Nanobody substitutions against a bacterial cupin domain

The binder covered a surface of strands and adjoining loops on a bacterial cupin type-2 domain-containing protein. This patch presented phenylalanine, isoleucine and proline side chains, along with exposed backbone groups and a few charged residues.

Target sequence: MEPVNIENLKQFSKEGFRPNIIYMGTRFKIPLICMEDGQFIPPHPSAAGIFYVVEGTAEFTIVGEVKEVGAGSIVIASHGTERGIKAKGRLVVIAFHIT

Starting nanobody (VHH): EVQLAESGGGLVEPGGSLRLSCAASGRNLSNYDRGWGRQAPGKQRELVATIYSDGRTYYVDSVKGRFTISRDNAKNTVYLQMNSLKPEDTAVYYCNAYLIIDDIALGPSWGQGTQVTVSS

Predicted structure:
């Protein structure tokens, strides 16, 4: 597989975000999540997820607890746990969903 | 194209109640997660409540026990029953819709908003 540079894949929209999909496979998925200030994903259950904050500040809601994290942070949600994200300023998160 | 239209906002005294509606058109949203956000002057838009496609609900702490979200899939509509309203609930209320496919969230789509004002 060819290496991917995420700087070329950053993509923002004020009307609603659509993640750029770096990889979609049977064992794991890698969306690149780019959010404008104030955009959010409500808490929802999903596959096990590893989230790396590339740029900006995020409010993660994990099982009802809110945690604010900045660039360089890793957030982990176990399979089936509810997780949500809110952007504080412009936010870039790379996610690894383990299926 | 999905379009969302809120209604039911207005002026109400503290302790009063309002019921907001959000009708969707352009697509049947029965398999979408639906919800409400709000934005007070000078503040970021914040999550208020979500009703998932399977019927489960989520509320932010500031509205738990006072607000109830519900959906009527036959009418492609979601509702927010707001009781025991406080001045702090004053905001423009926006409904939204998200689709979660294969663990990836798409959206939100937002309505145009309806004003709720709680004042004495």
């Amino acid at each position: 597989m060819e290496p991917v540079n995420i700087e070329n894949l950053k993509q923002f929209s004020k009307e609603g975000f659509r993640p750029n999909i770096i990889y979609m496979g049977t064992r794991f998925k890698i969306p690149l999540i780019c959010m404008e200030d104030g955009q959010f994903i409500p808490p929802h259950p999903s596959a096990a997820g590893i989230f790396y904050v590339v740029e900006g500040t995020a409010e993660f809601t994990i099982v009802g607890e809110v945690k604010e994290v900045g660039a360089g942070s890793i957030v982990i949600a176990s399979h089936g746990t509810e997780r949500g994200i809110k952007a504080k300023g412009r936010l870039v998160v790379i996610a690894f969903h383990i299926t | 194209e999905v379009q969302l239209a809120e209604s039911g906002g207005g002026l109400v005294e503290p302790g009063g109640s309002l019921r907001l509606s959000c009708a969707a058109s352009g697509r049947n949203l029965s398999n979408y997660d639906r919800g409400w956000g709000r934005q007070a002057p000078g503040k970021q838009r914040e999550l208020v409540a979500t009703i998932y496609s399977d019927g489960r609900t989520y509320y932010v702490d500031s509205v738990k026990g006072r607000f109830t979200i519900s959906r009527d899939n036959a009418k492609n509509t979601v509702y927010l029953q707001m009781n025991s309203l406080k001045p702090e609930d004053t905001a423009v209320y926006y409904c939204n819709a998200y689709l979660i496919i294969d663990d990836i969230a798409l959206g939100p789509s937002w309505g145009q908003g309806t004003q709720v004002t709680v004042s004495s």

At the start, the binder's CDR2 lay against target P42 to P45, its framework covered target F40, and its CDR3 stretched between target F17 and K29. Numbering is sequential along each chain and follows no antibody scheme. All structures and binding outcomes here were computed, not measured. Each mutant was made from the current lead, the best design up to that point, and every substituted position belongs to the binder.

Mutant 1 combined N to E at position 96 with I to V at position 100, both in CDR3. N96 had grazed target F40, and I100 had rested against target H44. Predicted affinity was flagged as down from the starting design, which remained the lead. No reliable pose emerged. A new charge near a phenylalanine or a shorter side chain at the histidine could each have been responsible.

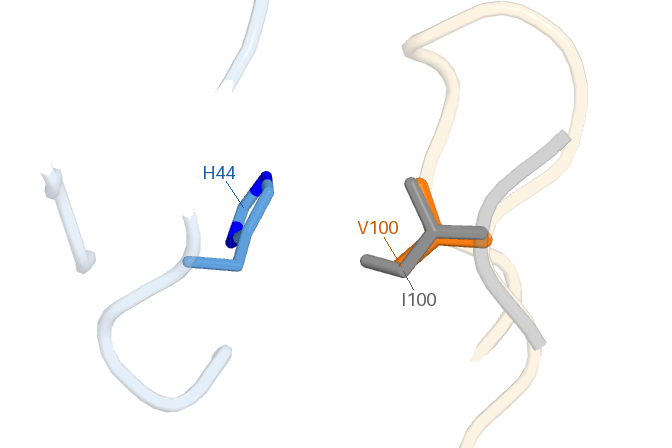
I to V at position 100 beside target H44, with the old side chain gray, the new one orange and the target blue, as in all close-ups. Each close-up shows one of several predicted models, with close polar atoms joined by dashes; a bond that most other predictions lack is treated as absent in the text.

Mutant 2 paired Y to N at position 58, in CDR2, with I to V at position 100. The old residues had touched target P43 and H44, respectively. The pair yielded a binder predicted to grip less firmly than the current lead. Its placement was uncertain. Valine 100 had now appeared in two weaker mutants, but the loss of a ring against proline was also a plausible cause.

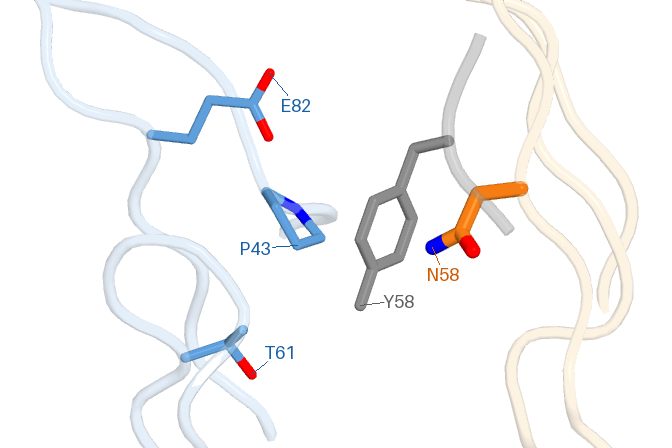
Y to N at position 58, with target P43, T61 and E82.

Mutant 3 carried Y to D at position 52 and Y to M at position 58. Both CDR2 tyrosines had leaned on target P43, and Y52 had also hydrogen-bonded to its backbone and touched target H44. With these substitutions in place, the binder was predicted to underperform the current lead. No dependable pose was found. Aromatic rings stack well on proline, so removing both probably loosened the hold of CDR2.

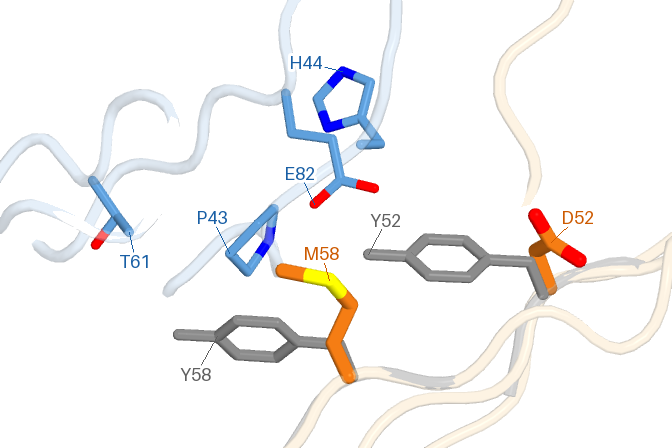
Y to D at position 52 and Y to M at position 58, laid onto the earlier design's pose, with target P43, H44, T61 and E82.

Mutant 4 introduced A to M at position 105 and P to A at position 108, in CDR3. A105 had contacted target I41, and P108 target F17. In the model, this variant engaged the target about as strongly as the current lead, which was retained. M105 also reached target P19, and A108 made a backbone hydrogen bond with target F17, but binder D102 and D103 lost their bonds to target K29. The gains and losses may have cancelled.

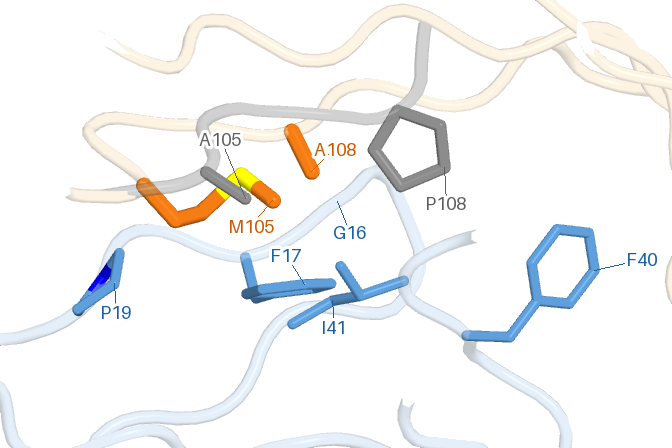
A to M at position 105 and P to A at position 108, with target F17, P19 and I41.

Mutant 5 joined T to F at position 50, in CDR2, with G to W at position 107, in CDR3. T50 had sat against target P42, while G107 had bonded backbone to backbone with target F17. The predicted interface was worse than that of the current lead. The binder could not be placed reliably, perhaps because large rings did not fit where small residues had approached the target closely.

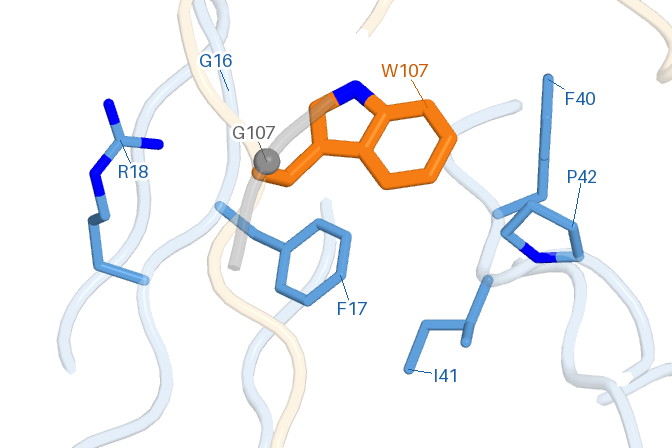
G to W at position 107, with target G16 to R18 and F40 to P42.

Mutant 6 carried Y to I at position 98 and G to S at position 107, both in CDR3. Y98 had touched target I41 and P42 and hydrogen-bonded to the backbone of target F40, while G107 had bonded to target F17. The computed effect on binding was favorable, and this became the lead. I98 kept only the contact with target P42, and S107 hydrogen-bonded to the backbone of target F17. A small hydroxyl side chain may suit that loop, though the contacts, several of them lost, did not clearly explain the gain.

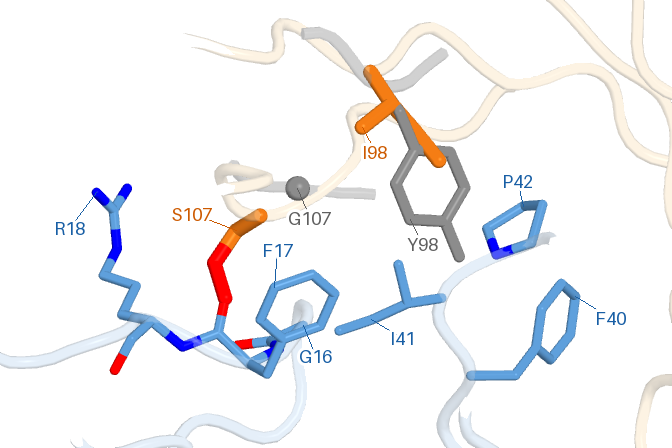
Y to I at position 98 and G to S at position 107, with target G16 to R18 and F40 to P42.

Mutant 7 combined D to Y at position 103, in CDR3, with S to M at position 107. D103 had formed a salt bridge with target K29 and hydrogen bonds with target S46 and A47, and S107 had bonded to target F17. Predicted affinity was flagged as sharply down from the current lead. No trustworthy pose remained. Both substitutions put bulk in place of compact polar groups, and tyrosine could not replace the charge that paired with the lysine.

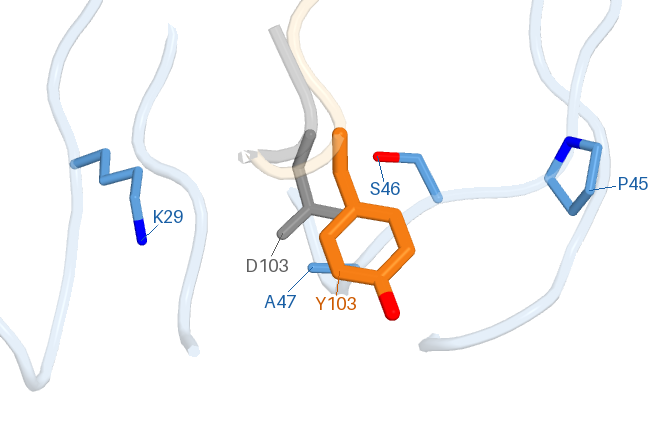
D to Y at position 103, with target K29, P45, S46 and A47.

Mutant 8 paired D to G at position 102 with A to M at position 105. In CDR3, D102 had touched target M24 and bonded through its backbone to target K29, while A105 lay against target F17 in this lead. The resulting binder was expected to grip far less firmly than the current lead. Its pose was unresolved. Methionine 105 had been tolerated in mutant 4, so glycine may have made the loop too flexible, although the backgrounds differed.

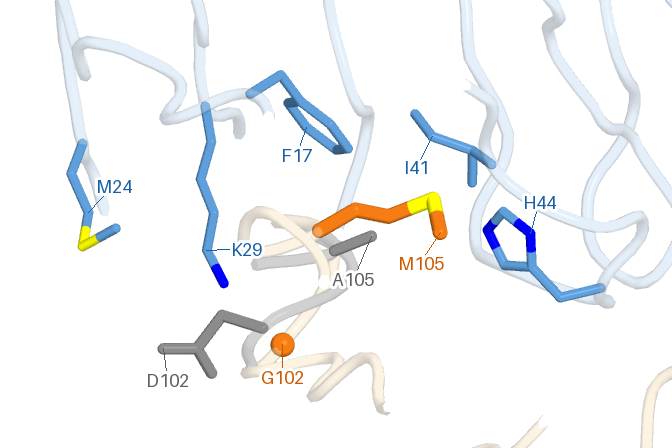
D to G at position 102 and A to M at position 105, with target F17, M24, K29 and I41.

Mutant 9 introduced D to H at position 33, in CDR1, and N to S at position 96. D33 had only brushed target H44, and N96 had no consistent contact. With both in place, the binder was predicted to outperform the current lead, and replaced it. The new residues were just as peripheral, and binder D103 lost hydrogen bonds to target S46 and A47. The contacts did not explain the improvement.

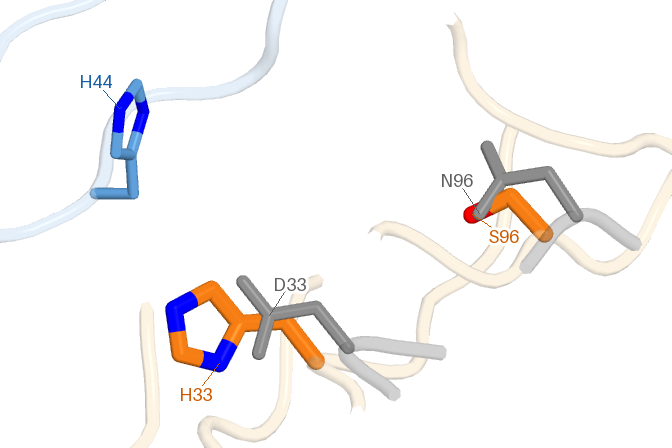
D to H at position 33 and N to S at position 96, with target H44.

Mutant 10 carried S to I at position 96 and I to Y at position 98. S96 had made no lasting contact, and I98 had touched target P42. This variant engaged the target more strongly than the current lead in the model and was carried forward. I96 grazed target F40 and P42, while Y98 kept target P42 and hydrogen-bonded to the backbone of target P43, a bond that binder Y52 lost. Binder D103 regained its bonds to target S46 and A47, suggesting a better-seated CDR3.

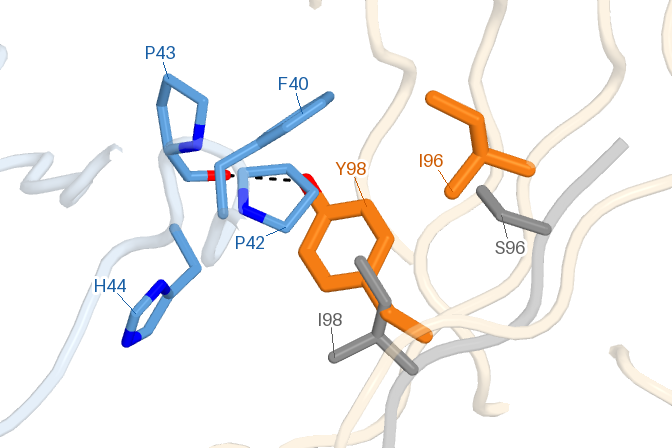
S to I at position 96 and I to Y at position 98, with target F40, P42, P43 and H44.

Mutant 11 joined Y to V at position 52 with D to S at position 102. Y52 had covered target P43 to P45 and hydrogen-bonded to target E82, and D102 had held target K29. The computed interface was far worse than that of the current lead. No convincing pose was obtained. Valine lacks both the reach and the hydroxyl of tyrosine, a likely cost, though the serine may have contributed.

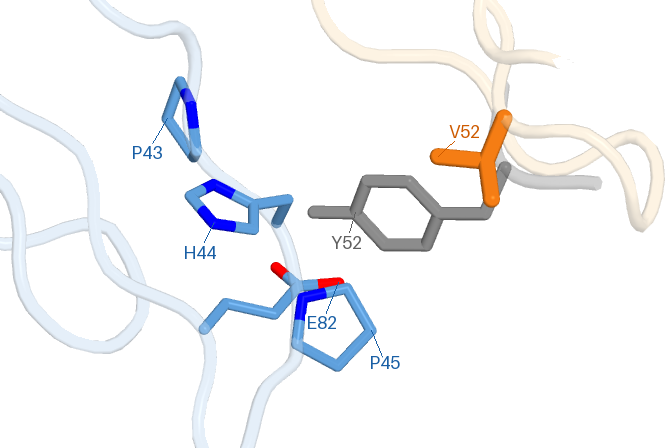
Y to V at position 52, with target P43, H44, P45 and E82.

Mutant 12 combined Y to H at position 52 with D to E at position 103. Y52 had spanned target P43 to P45 and E82, and D103 had engaged target K29, S46, A47 and H97. The predicted effect on binding was unfavorable, leaving the lead unchanged. H52 kept target P45 and E82 but lost P43 and H44. E103 preserved the salt bridge but not the hydrogen bonds to target S46 and A47. Similar chemistry apparently could not make up for a smaller ring or a longer acid.

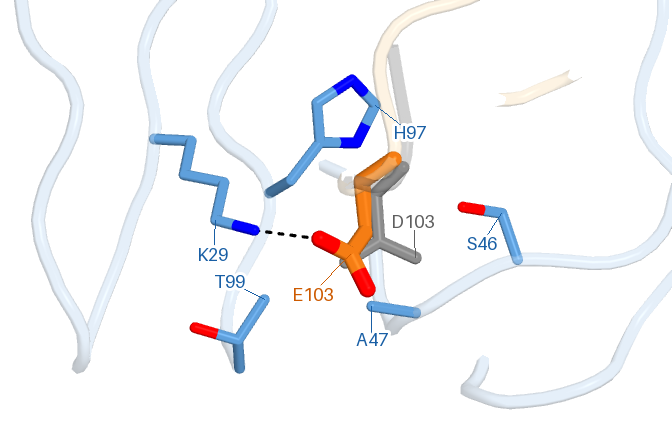
D to E at position 103, with target K29, S46, A47, H97 and T99.

Mutant 13 paired I to T at position 104 with S to N at position 107, in CDR3. I104 had nestled among target P19, I21 and M24, and S107 had lain against target G16 and F17. Predicted affinity was flagged as far below that of the current lead. The binder had no reliable placement. Threonine may have been too small and polar for the hydrophobic patch, or asparagine too large beside the target loop.

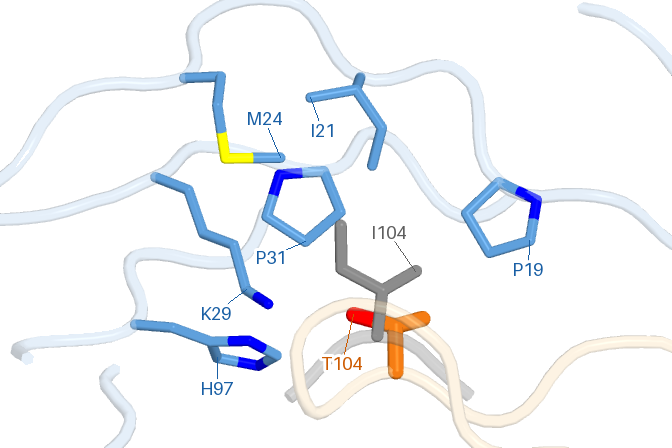
I to T at position 104, with target P19, I21, M24 and P31.

Mutant 14 introduced Y to F at position 98 and L to V at position 106, in CDR3. Y98 had touched target P42 and bonded to the backbone of target P43, while L106 had skimmed target F17. The pair yielded a binder predicted to grip more firmly than the current lead, and it took over. F98 lay against target I41, P42 and H44, V106 met target R18 and P19, and binder Y52 recovered the bond to target P43. Broader packing at either position could account for the gain.

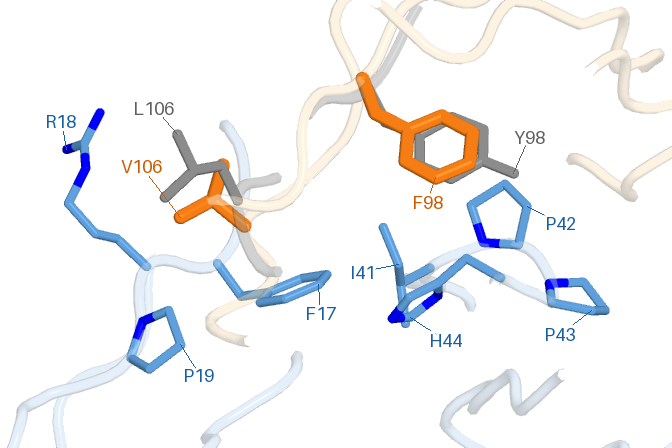
Y to F at position 98 and L to V at position 106, with target F17 to P19 and I41 to H44.

Mutant 15 carried Y to H at position 52 and S to A at position 107. Y52 had covered target P43 to P45 and E82, and S107 had bonded to target F17 through both backbone and side chain. With these in place, the binder was predicted to fall far short of the current lead. H52 again lost target P43 and H44, and A107 kept the backbone bond but lacked the hydroxyl for the other. Both losses plausibly mattered.

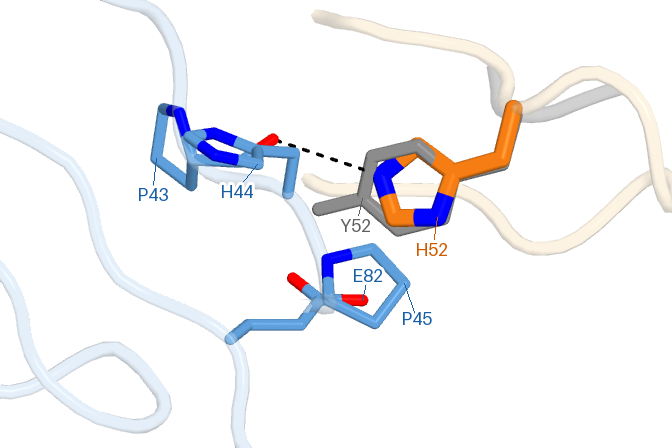
Y to H at position 52, with target P43, H44, P45 and E82.

Mutant 16 joined F to P at position 98 with I to R at position 104. F98 had contacted target I41, P42 and H44, and I104 target P19, I21, M24 and P31. The modelled variant engaged the target far less strongly than the current lead. P98 merely grazed target P42, and R104 hardly reached target M24 and K29. Proline probably could not fill the ring's space, and arginine was a poor match for a nonpolar patch beside a lysine.

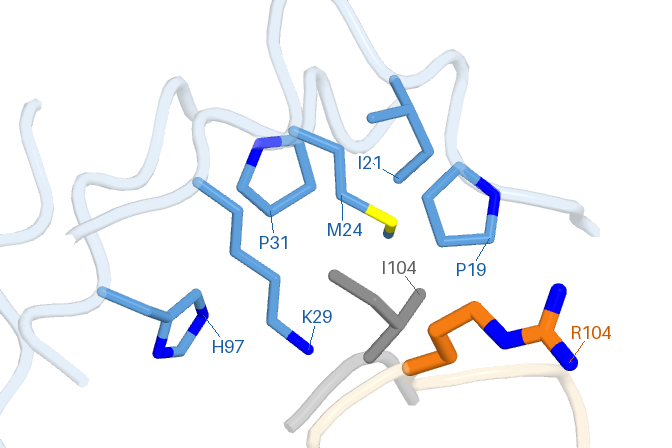
I to R at position 104, with target P19, I21, M24, K29 and P31.

Mutant 17 combined F to Y at position 98 with A to P at position 105. F98 had rested on target I41, P42 and H44, and A105 on target I41. The predicted interface was better than that of the current lead, so both were kept. Y98 retained the ring contacts and took over the bond to target P43 from binder Y52, while P105 added target I33. Proline may also have stiffened CDR3, though neither substitution was tested alone.

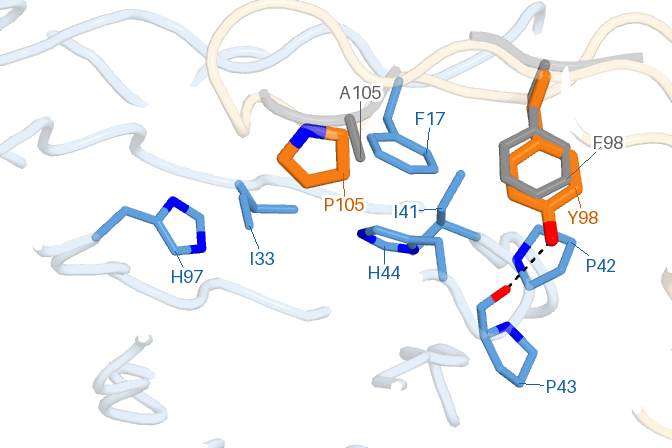
F to Y at position 98 and A to P at position 105, with target I33 and I41 to H44.

Mutant 18 paired T to V at position 50 with Y to W at position 58. T50 had lightly touched target P43, and Y58 had lain across target P43, T61 and G64. The computed effect on binding was strongly unfavorable relative to the current lead. V50 made no stable contact, W58 kept only target P43, and binder Y98 and P105 lost some packing. A poorer fit in CDR2 may have shifted CDR3 as well.

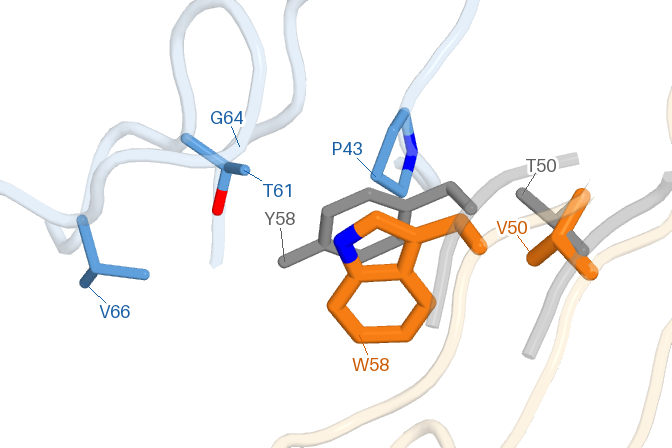
T to V at position 50 and Y to W at position 58, with target P43, T61, G64 and V66.

The best design was mutant 17, predicted to bind far better than the start and with a confidently modelled interface. It carried D to H at position 33, N to I at position 96, A to P at position 105, L to V at position 106 and G to S at position 107. Position 98 had returned to tyrosine.

Final sequence: EVQLAESGGGLVEPGGSLRLSCAASGRNLSNYHRGWGRQAPGKQRELVATIYSDGRTYYVDSVKGRFTISRDNAKNTVYLQMNSLKPEDTAVYYCIAYLIIDDIPVSPSWGQGTQVTVSS

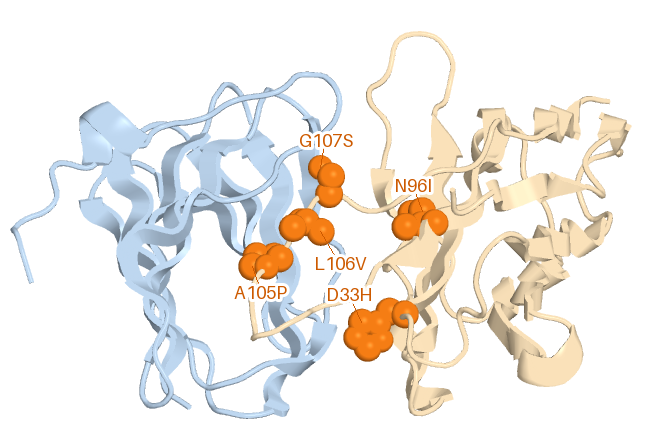
The whole final complex, with the target pale blue, the binder pale orange and side chains that differ from the start as orange spheres.

Because substitutions came in pairs, preferences at single positions remain inferences. The predictions favored aromatic rings along target I41 to P45: tyrosines at binder positions 52 and 58, and tyrosine or phenylalanine at 98, where isoleucine was also tolerated. They favored aspartate at binder positions 102 and 103, with the latter linking target K29, S46 and A47. Next came a nonpolar run, with binder I104 on target P19, I21, M24 and P31, binder P105 on target I33 and I41, and binder V106 against target R18. Serine at 107 suited the backbone of target F17, while framework L47 and W110 covered target F40. The predictions argued against smaller residues at 52, replacing Y58 or either aspartate, valine at 100, proline at 98, polarity or charge at 104, and added bulk or a lost hydroxyl at 107.